The starting design is an antibody Fv modelled against the fimbrial chaperone protein of Glaesserella parasuis, whose sequence here may represent a single domain.

Target: MQWLKTAKGVVVDNQTPYFITYQSVKLGNAYLPNSEMVAPFSSKTLILKGKVSGSRVNWEAINDFGGTEKGEAVLR

Starting design: VH: QVQLQQWGAGLLKPSETLSLTCAVYGGSFSGYVWSWIRQPPGKGLEWIGEILSSGTTFYNPSLKSRVTMSVDTSKNQFSLKVSSVTAADTAVYFCARHKILSLTMAVWGKGTTVTVSS VL: QSVLTQPPSASGTPGQRVSISCSGSSSNIGSLSVWWYQQLPGTAPKLLIFDNDKRPSGVPDRFSGSKSGTSASLAISGLRSEDEADYYCAAPDRSLGMYVFGTGTKVTVL

Numbering is sequential along each chain; binder residues are marked VH or VL, and unmarked residues are the target's. VH V33, L52, F58, H98 and I100 gather around target Y18, which also hydrogen-bonds to VH E50. VH S53 meets F65, VH S54 hydrogen-bonds to D64, and VH L101 lies against I20, W59 and E69. VL L32, P92 and R94 contact target F41, while VL S33 hydrogen-bonds to Q2 and Q15. All structures and effects come from computation, not experiment.

## Mutant 1: VH L101->A

Binding is evaluated for VH L101->A, which is predicted neither to help nor to hurt. In CDR-H3, alanine gives up leucine's packing against I20 and E69 but keeps W59 and makes a backbone hydrogen bond to E69, while VH L103 gains T16. These changes may offset one another. The starting design remains the current lead.

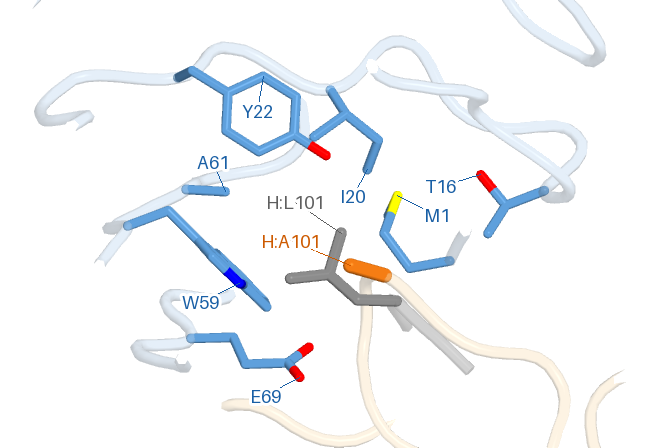
VH L101->A, with the old side chain gray, the new one orange, and target residues including I20, W59 and E69 blue. Each close-up shows one of several predicted models, with close polar atoms joined by dashes; the discussion ignores those that don't recur across predictions.

## Mutant 2: VH S53->E

Upon VH S53->E, the complex is expected to form less readily. This CDR-H2 position loses F65 and finds no stable partner. The added negative charge may be unwelcome near D64.

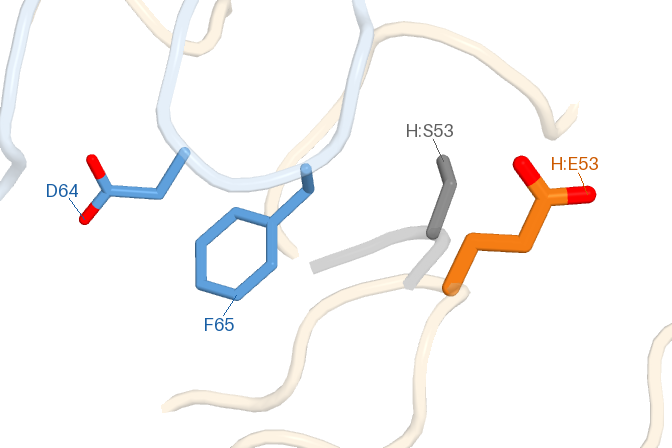
VH S53->E beside target D64 and F65.

## Mutant 3: VH S53->A

Mutant VH S53->A is predicted to be affinity-preserving and is not adopted. Alanine also loses F65, suggesting that this contact is dispensable and that glutamate's penalty comes from its charge or size.

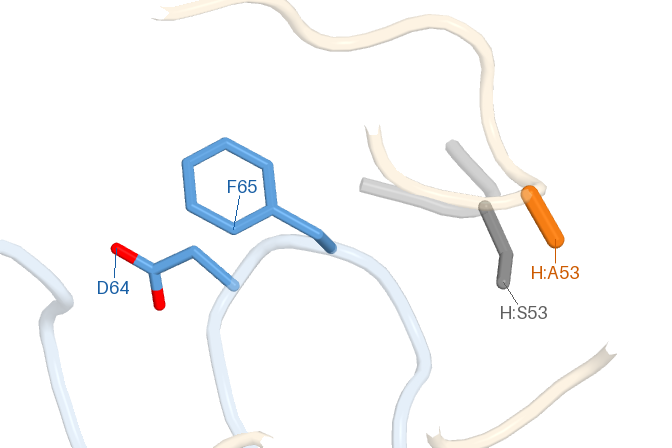
VH S53->A beside target D64 and F65.

## Mutant 4: VL S33->N

With VL S33->N, the modelled binder engages the target more readily and becomes the current lead. The CDR-L1 asparagine keeps the hydrogen bond to Q2 and the backbone bond to Q15, trading serine's side-chain bond to Q15 for packing against Q2. VH L101 also gains M1. The longer amide may fit better against Q2.

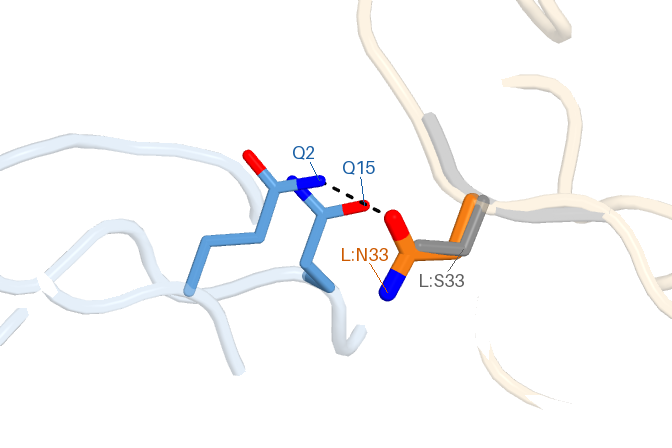
VL S33->N with target Q2 and Q15.

## Mutant 5: VH I100->E

The swap VH I100->E hurts predicted binding. Glutamate retains the CDR-H3 contacts with Y18 and N63, adds packing against D64 and hydrogen-bonds to its backbone. However, its carboxylate approaches that of D64, and repulsion probably outweighs the gains.

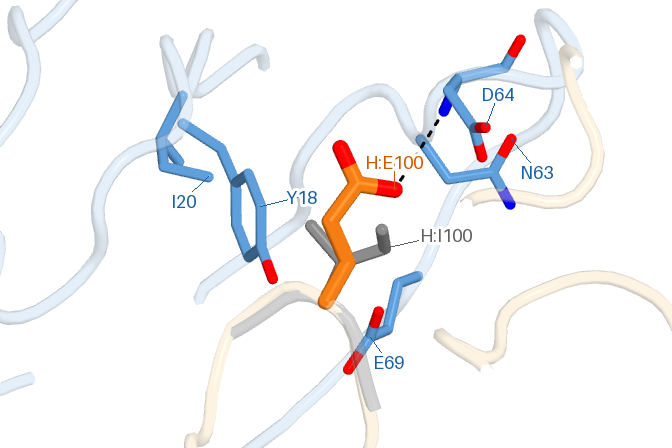
VH I100->E among target Y18, N63 and D64.

## Mutant 6: VH S54->M

Upon VH S54->M, the complex is computed to form about as readily. In the current lead, this CDR-H2 serine only grazes F65. Methionine rests against the ring without evident benefit and is not kept.

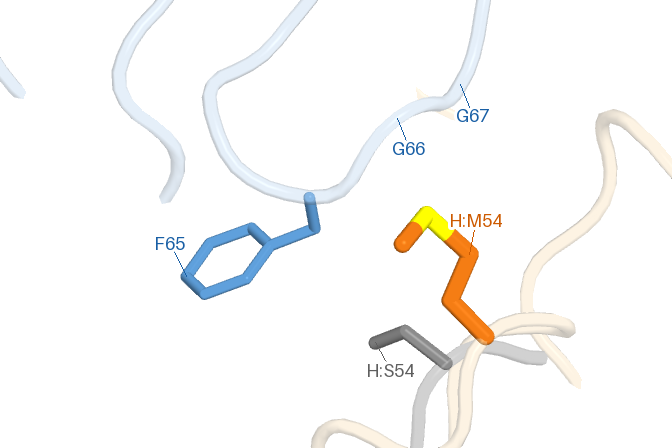
VH S54->M near target F65, G66 and G67.

## Mutant 7: VH V33->F, VH L52->Y, VL L32->I

The combination of VH V33->F, VH L52->Y and VL L32->I is predicted to be strongly affinity-lowering. VH F33 keeps Y18 and reaches F65, which VH Y52 contacts as the leucine does. VL I32 retains F41 but loses Q15. VH L103 gains T16, while VH H98 leaves Y18. Larger rings may crowd the Y18 site, though no swap is tested alone.

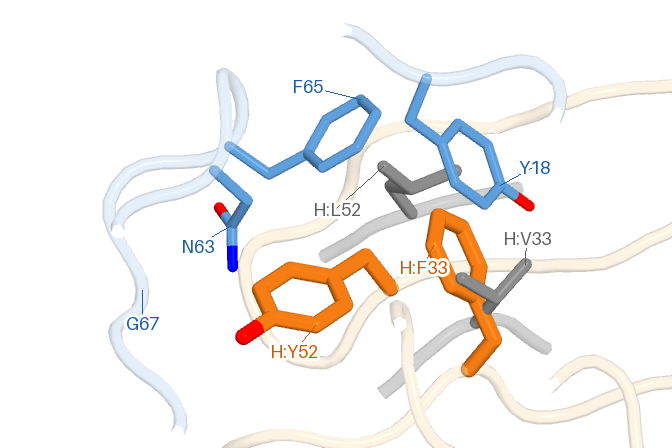
VH L52->Y and VH V33->F with target Y18, N63 and F65.

## Mutant 8: VL L32->K, D51->E, R94->H

Carrying VL L32->K, D51->E and R94->H, the Fv is expected to bind less readily. VL K32 forms a salt bridge with D13 and bonds to the F41 backbone, but no longer packs against F41. VL H94 keeps its F41 packing without arginine's hydrogen bond, and VL position 51 stays unengaged. Elsewhere, contacts shift in both directions, with VL S31 losing a backbone bond to Q15. The new polar contacts apparently cannot repay the losses.

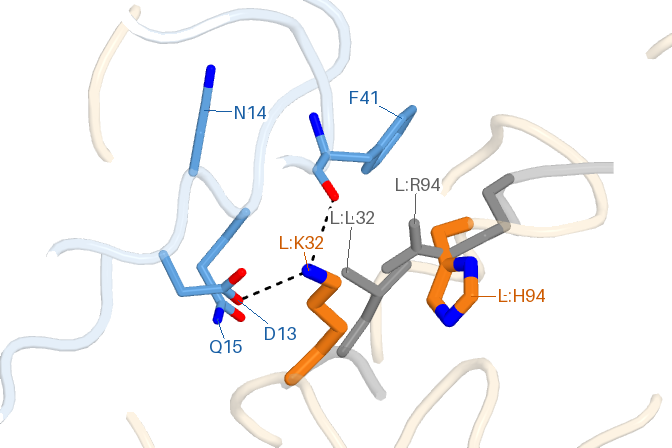
VL L32->K and VL R94->H with target D13, Q15 and F41.

## Mutant 9: VH G31->N, VH L103->I, VL R94->Y

Binding is evaluated for VH G31->N, VH L103->I and VL R94->Y, which together hurt it greatly in the prediction. In the current lead, both VH positions only brush the target, whereas VL R94 packs against F41 and bonds to its backbone. The mutant cannot be placed reliably, so its contacts offer no explanation.

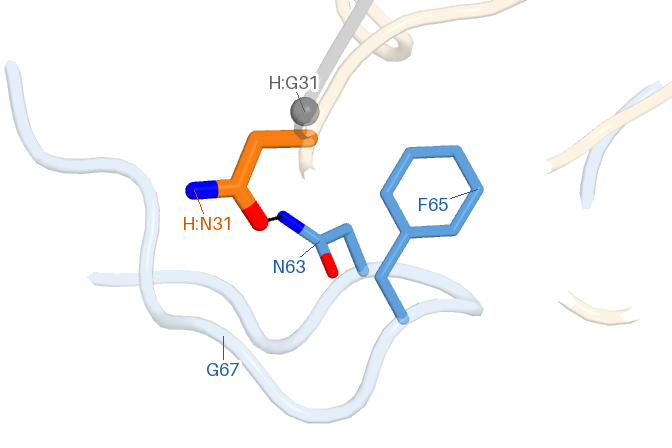
VH G31->N with target N63, F65 and G67.

## Mutant 10: VH L52->M, VH S54->F, VL P92->L

Upon VH L52->M, VH S54->F and VL P92->L, the modelled complex forms far less readily. VH M52 moves from F65 to Y18 and D64, VH F54 covers D64 and F65, and VL L92 adds P17 to F41. Meanwhile, VH V33 loses Y18, VH L101 loses M1 and VL N33 loses its bond to Q2. The added bulk may displace established contacts.

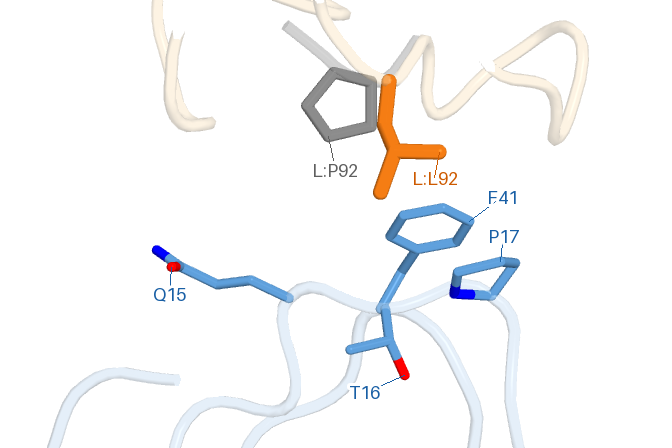
VL P92->L near target Q15, P17 and F41.

## Mutant 11: VL P92->T

Mutant VL P92->T is computed to be affinity-lowering. Threonine still meets F41, but VL S31 and VL N33 lose their backbone bonds to Q15, and VL N33 its bond to Q2. The rigid CDR-L3 proline may help position neighbouring CDR-L1, consistent with the Q2 bond also disappearing in the mutant containing VL L92.

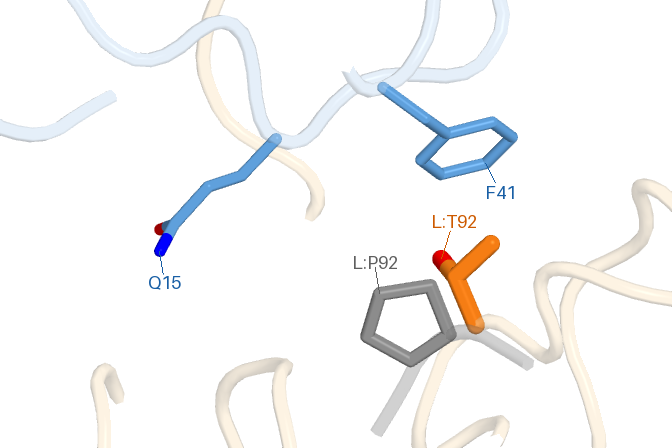
VL P92->T beside target Q15 and F41.

## Mutant 12: VH S30->M, VH I100->M, VL G97->R

With VH S30->M, VH I100->M and VL G97->R, the Fv is predicted to bind more readily, and all three swaps enter the current lead. Previously unengaged, VH position 30 now reaches F65. VH M100 keeps Y18 and N63, adding I20, D64 and a backbone bond to E69, while VL R97 merely skims P40 and F41. VH S54 also gains D64, and VH L101 gains Y22 and A61. Methionine plausibly offers glutamate's reach at VH position 100 without its charge, but the credit cannot be apportioned.

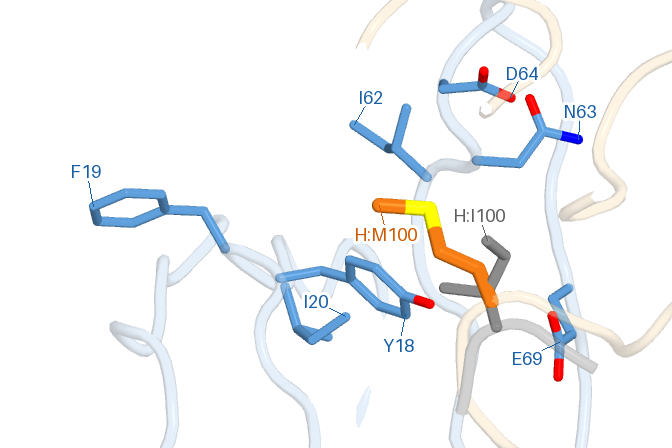
VH I100->M among target Y18, I20, N63, D64 and E69.

## Mutant 13: VH V33->A, VH M100->H, VL N33->S

Together, VH V33->A, VH M100->H and VL N33->S severely hurt computed binding. VH A33 scarcely reaches Y18, VH H100 retains only Y18, and VL S33 bonds to Q15 but not Q2. VH H98 also loses Y18, amid other shifts. Thinner packing around this tyrosine may contribute, and new contacts with Q15 and T16 do not compensate.

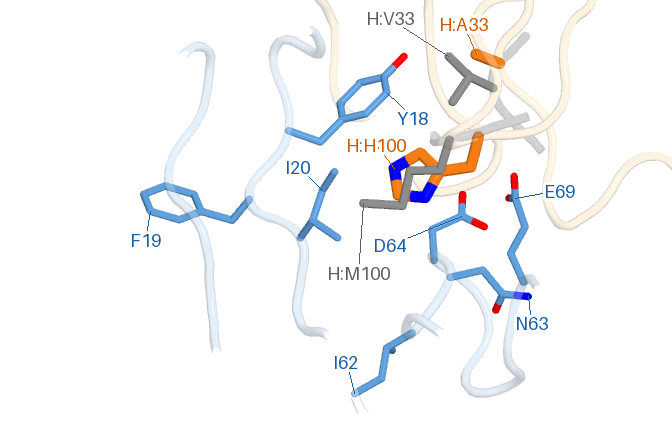
VH M100->H and VH V33->A with target Y18, I20, N63 and E69.

## Mutant 14: VH S54->G

Upon VH S54->G, the complex is expected to form about as readily, and the current lead stands. Glycine loses serine's packing and side-chain hydrogen bond with D64 but keeps the backbone bond, suggesting that the side chain adds little.

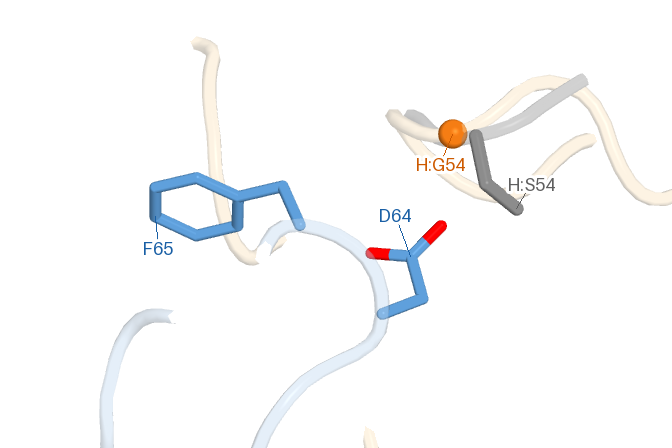
VH S54->G beside target D64 and F65.

## Mutant 15: VH L101->N

Mutant VH L101->N is predicted to be affinity-enhancing and becomes the current lead. Asparagine keeps M1, W59 and E69, including the backbone bond, sheds I20 and A61, and replaces packing against Y22 with a hydrogen bond. VH L103 gains T16, while VL N33 loses a side-chain bond to Q15. Since alanine is tolerated in the starting design, hydrophobic bulk seems unnecessary here, and the Y22 bond may supply the advantage.

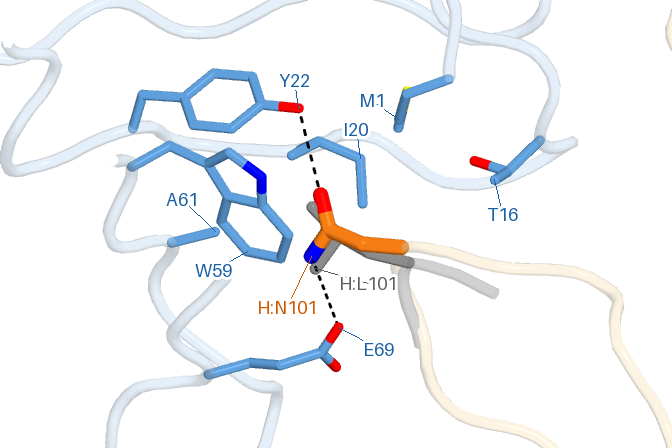
VH L101->N among target M1, Y22, W59 and E69.

## Mutant 16: VH S54->M

Given VH S54->M in this newer background, the modelled Fv binds much as before. Methionine keeps the backbone bond and packing with D64, loses the hydroxyl's bond and adds F65, while VH S53 gains a bond to D64. The exchange appears even, and serine stays.

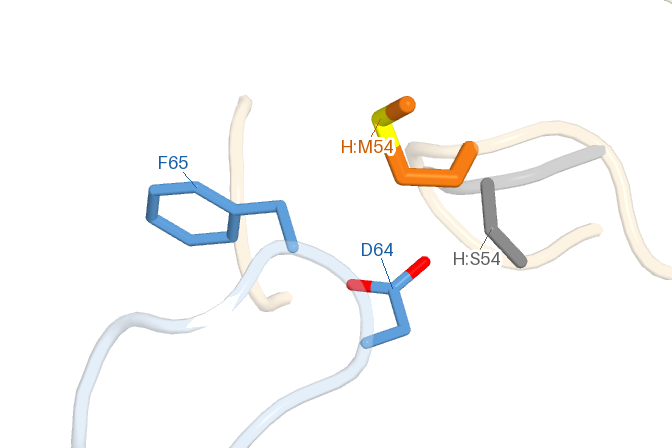
VH S54->M beside target D64 and F65.

## Mutant 17: VH E50->R, VH S54->G, VL S31->F

Binding is evaluated for VH E50->R, VH S54->G and VL S31->F, which are predicted to hurt it greatly. No dependable arrangement of the complex emerges. Because the glycine swap alone is neutral in an earlier lead, suspicion falls on the others. Arginine replaces an acid that hydrogen-bonds to Y18, and phenylalanine adds bulk where serine lightly touches D13 and Q15; either could be responsible.

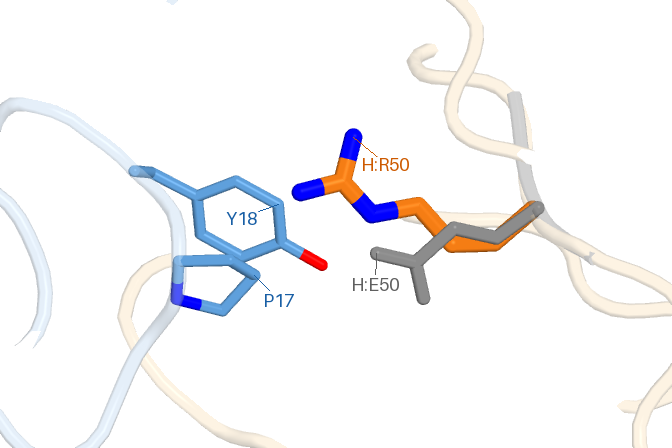
VH E50->R, laid onto the earlier design's pose, with target P17 and Y18.

## The resulting design

Mutant 15 is the best overall, carrying VH S30->M, I100->M and L101->N with VL S33->N and G97->R. Its predicted binding is far better than that of the starting design, and its interface is modelled with confidence.

Final design: VH: QVQLQQWGAGLLKPSETLSLTCAVYGGSFMGYVWSWIRQPPGKGLEWIGEILSSGTTFYNPSLKSRVTMSVDTSKNQFSLKVSSVTAADTAVYFCARHKMNSLTMAVWGKGTTVTVSS VL: QSVLTQPPSASGTPGQRVSISCSGSSSNIGSLNVWWYQQLPGTAPKLLIFDNDKRPSGVPDRFSGSKSGTSASLAISGLRSEDEADYYCAAPDRSLRMYVFGTGTKVTVL

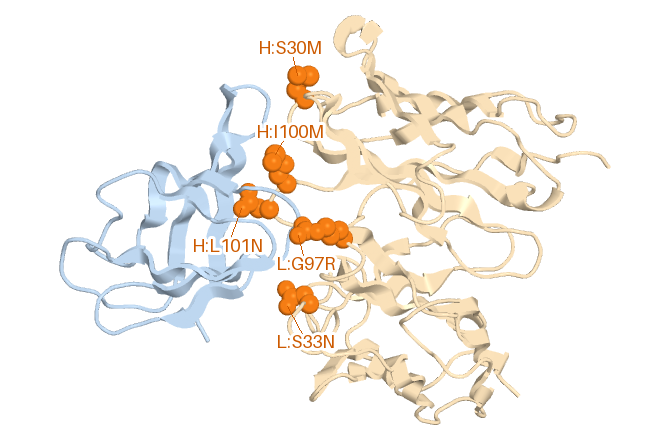
The final complex, with the target pale blue, the binder pale orange and side chains that differ from the start as orange spheres.

## What the predictions favor

The interface centres on two target aromatics. Y18 is enclosed by VH V33, L52, F58, H98, M100 and L103, with VH E50 as its hydrogen-bond partner. Target F41 is held by VL L32, P92 and R94, which supply nonpolar packing and, from the arginine, a bond to its backbone.

Around these anchors, the predictions favor a long, flexible, uncharged side chain at VH position 100, and small amides at VH position 101 and VL position 33 for bonding to Y22 and Q2, respectively. Support for VH M100, like that for VH M30 against F65 and the peripheral VL R97, comes only from combined swaps. VH position 54 accepts serine, glycine or methionine, and VH position 53 serine or alanine.

The predictions argue against acidic residues near D64, at VH positions 53 and 100, and against replacing VL P92. Combined swaps also counsel caution in resizing VH V33, enlarging VH L52, or replacing VH E50, VL L32 or VL R94. Extra contacts appear to be of little use when they come at the cost of packing around Y18 and F41 or the hydrogen bonds from CDR-L1.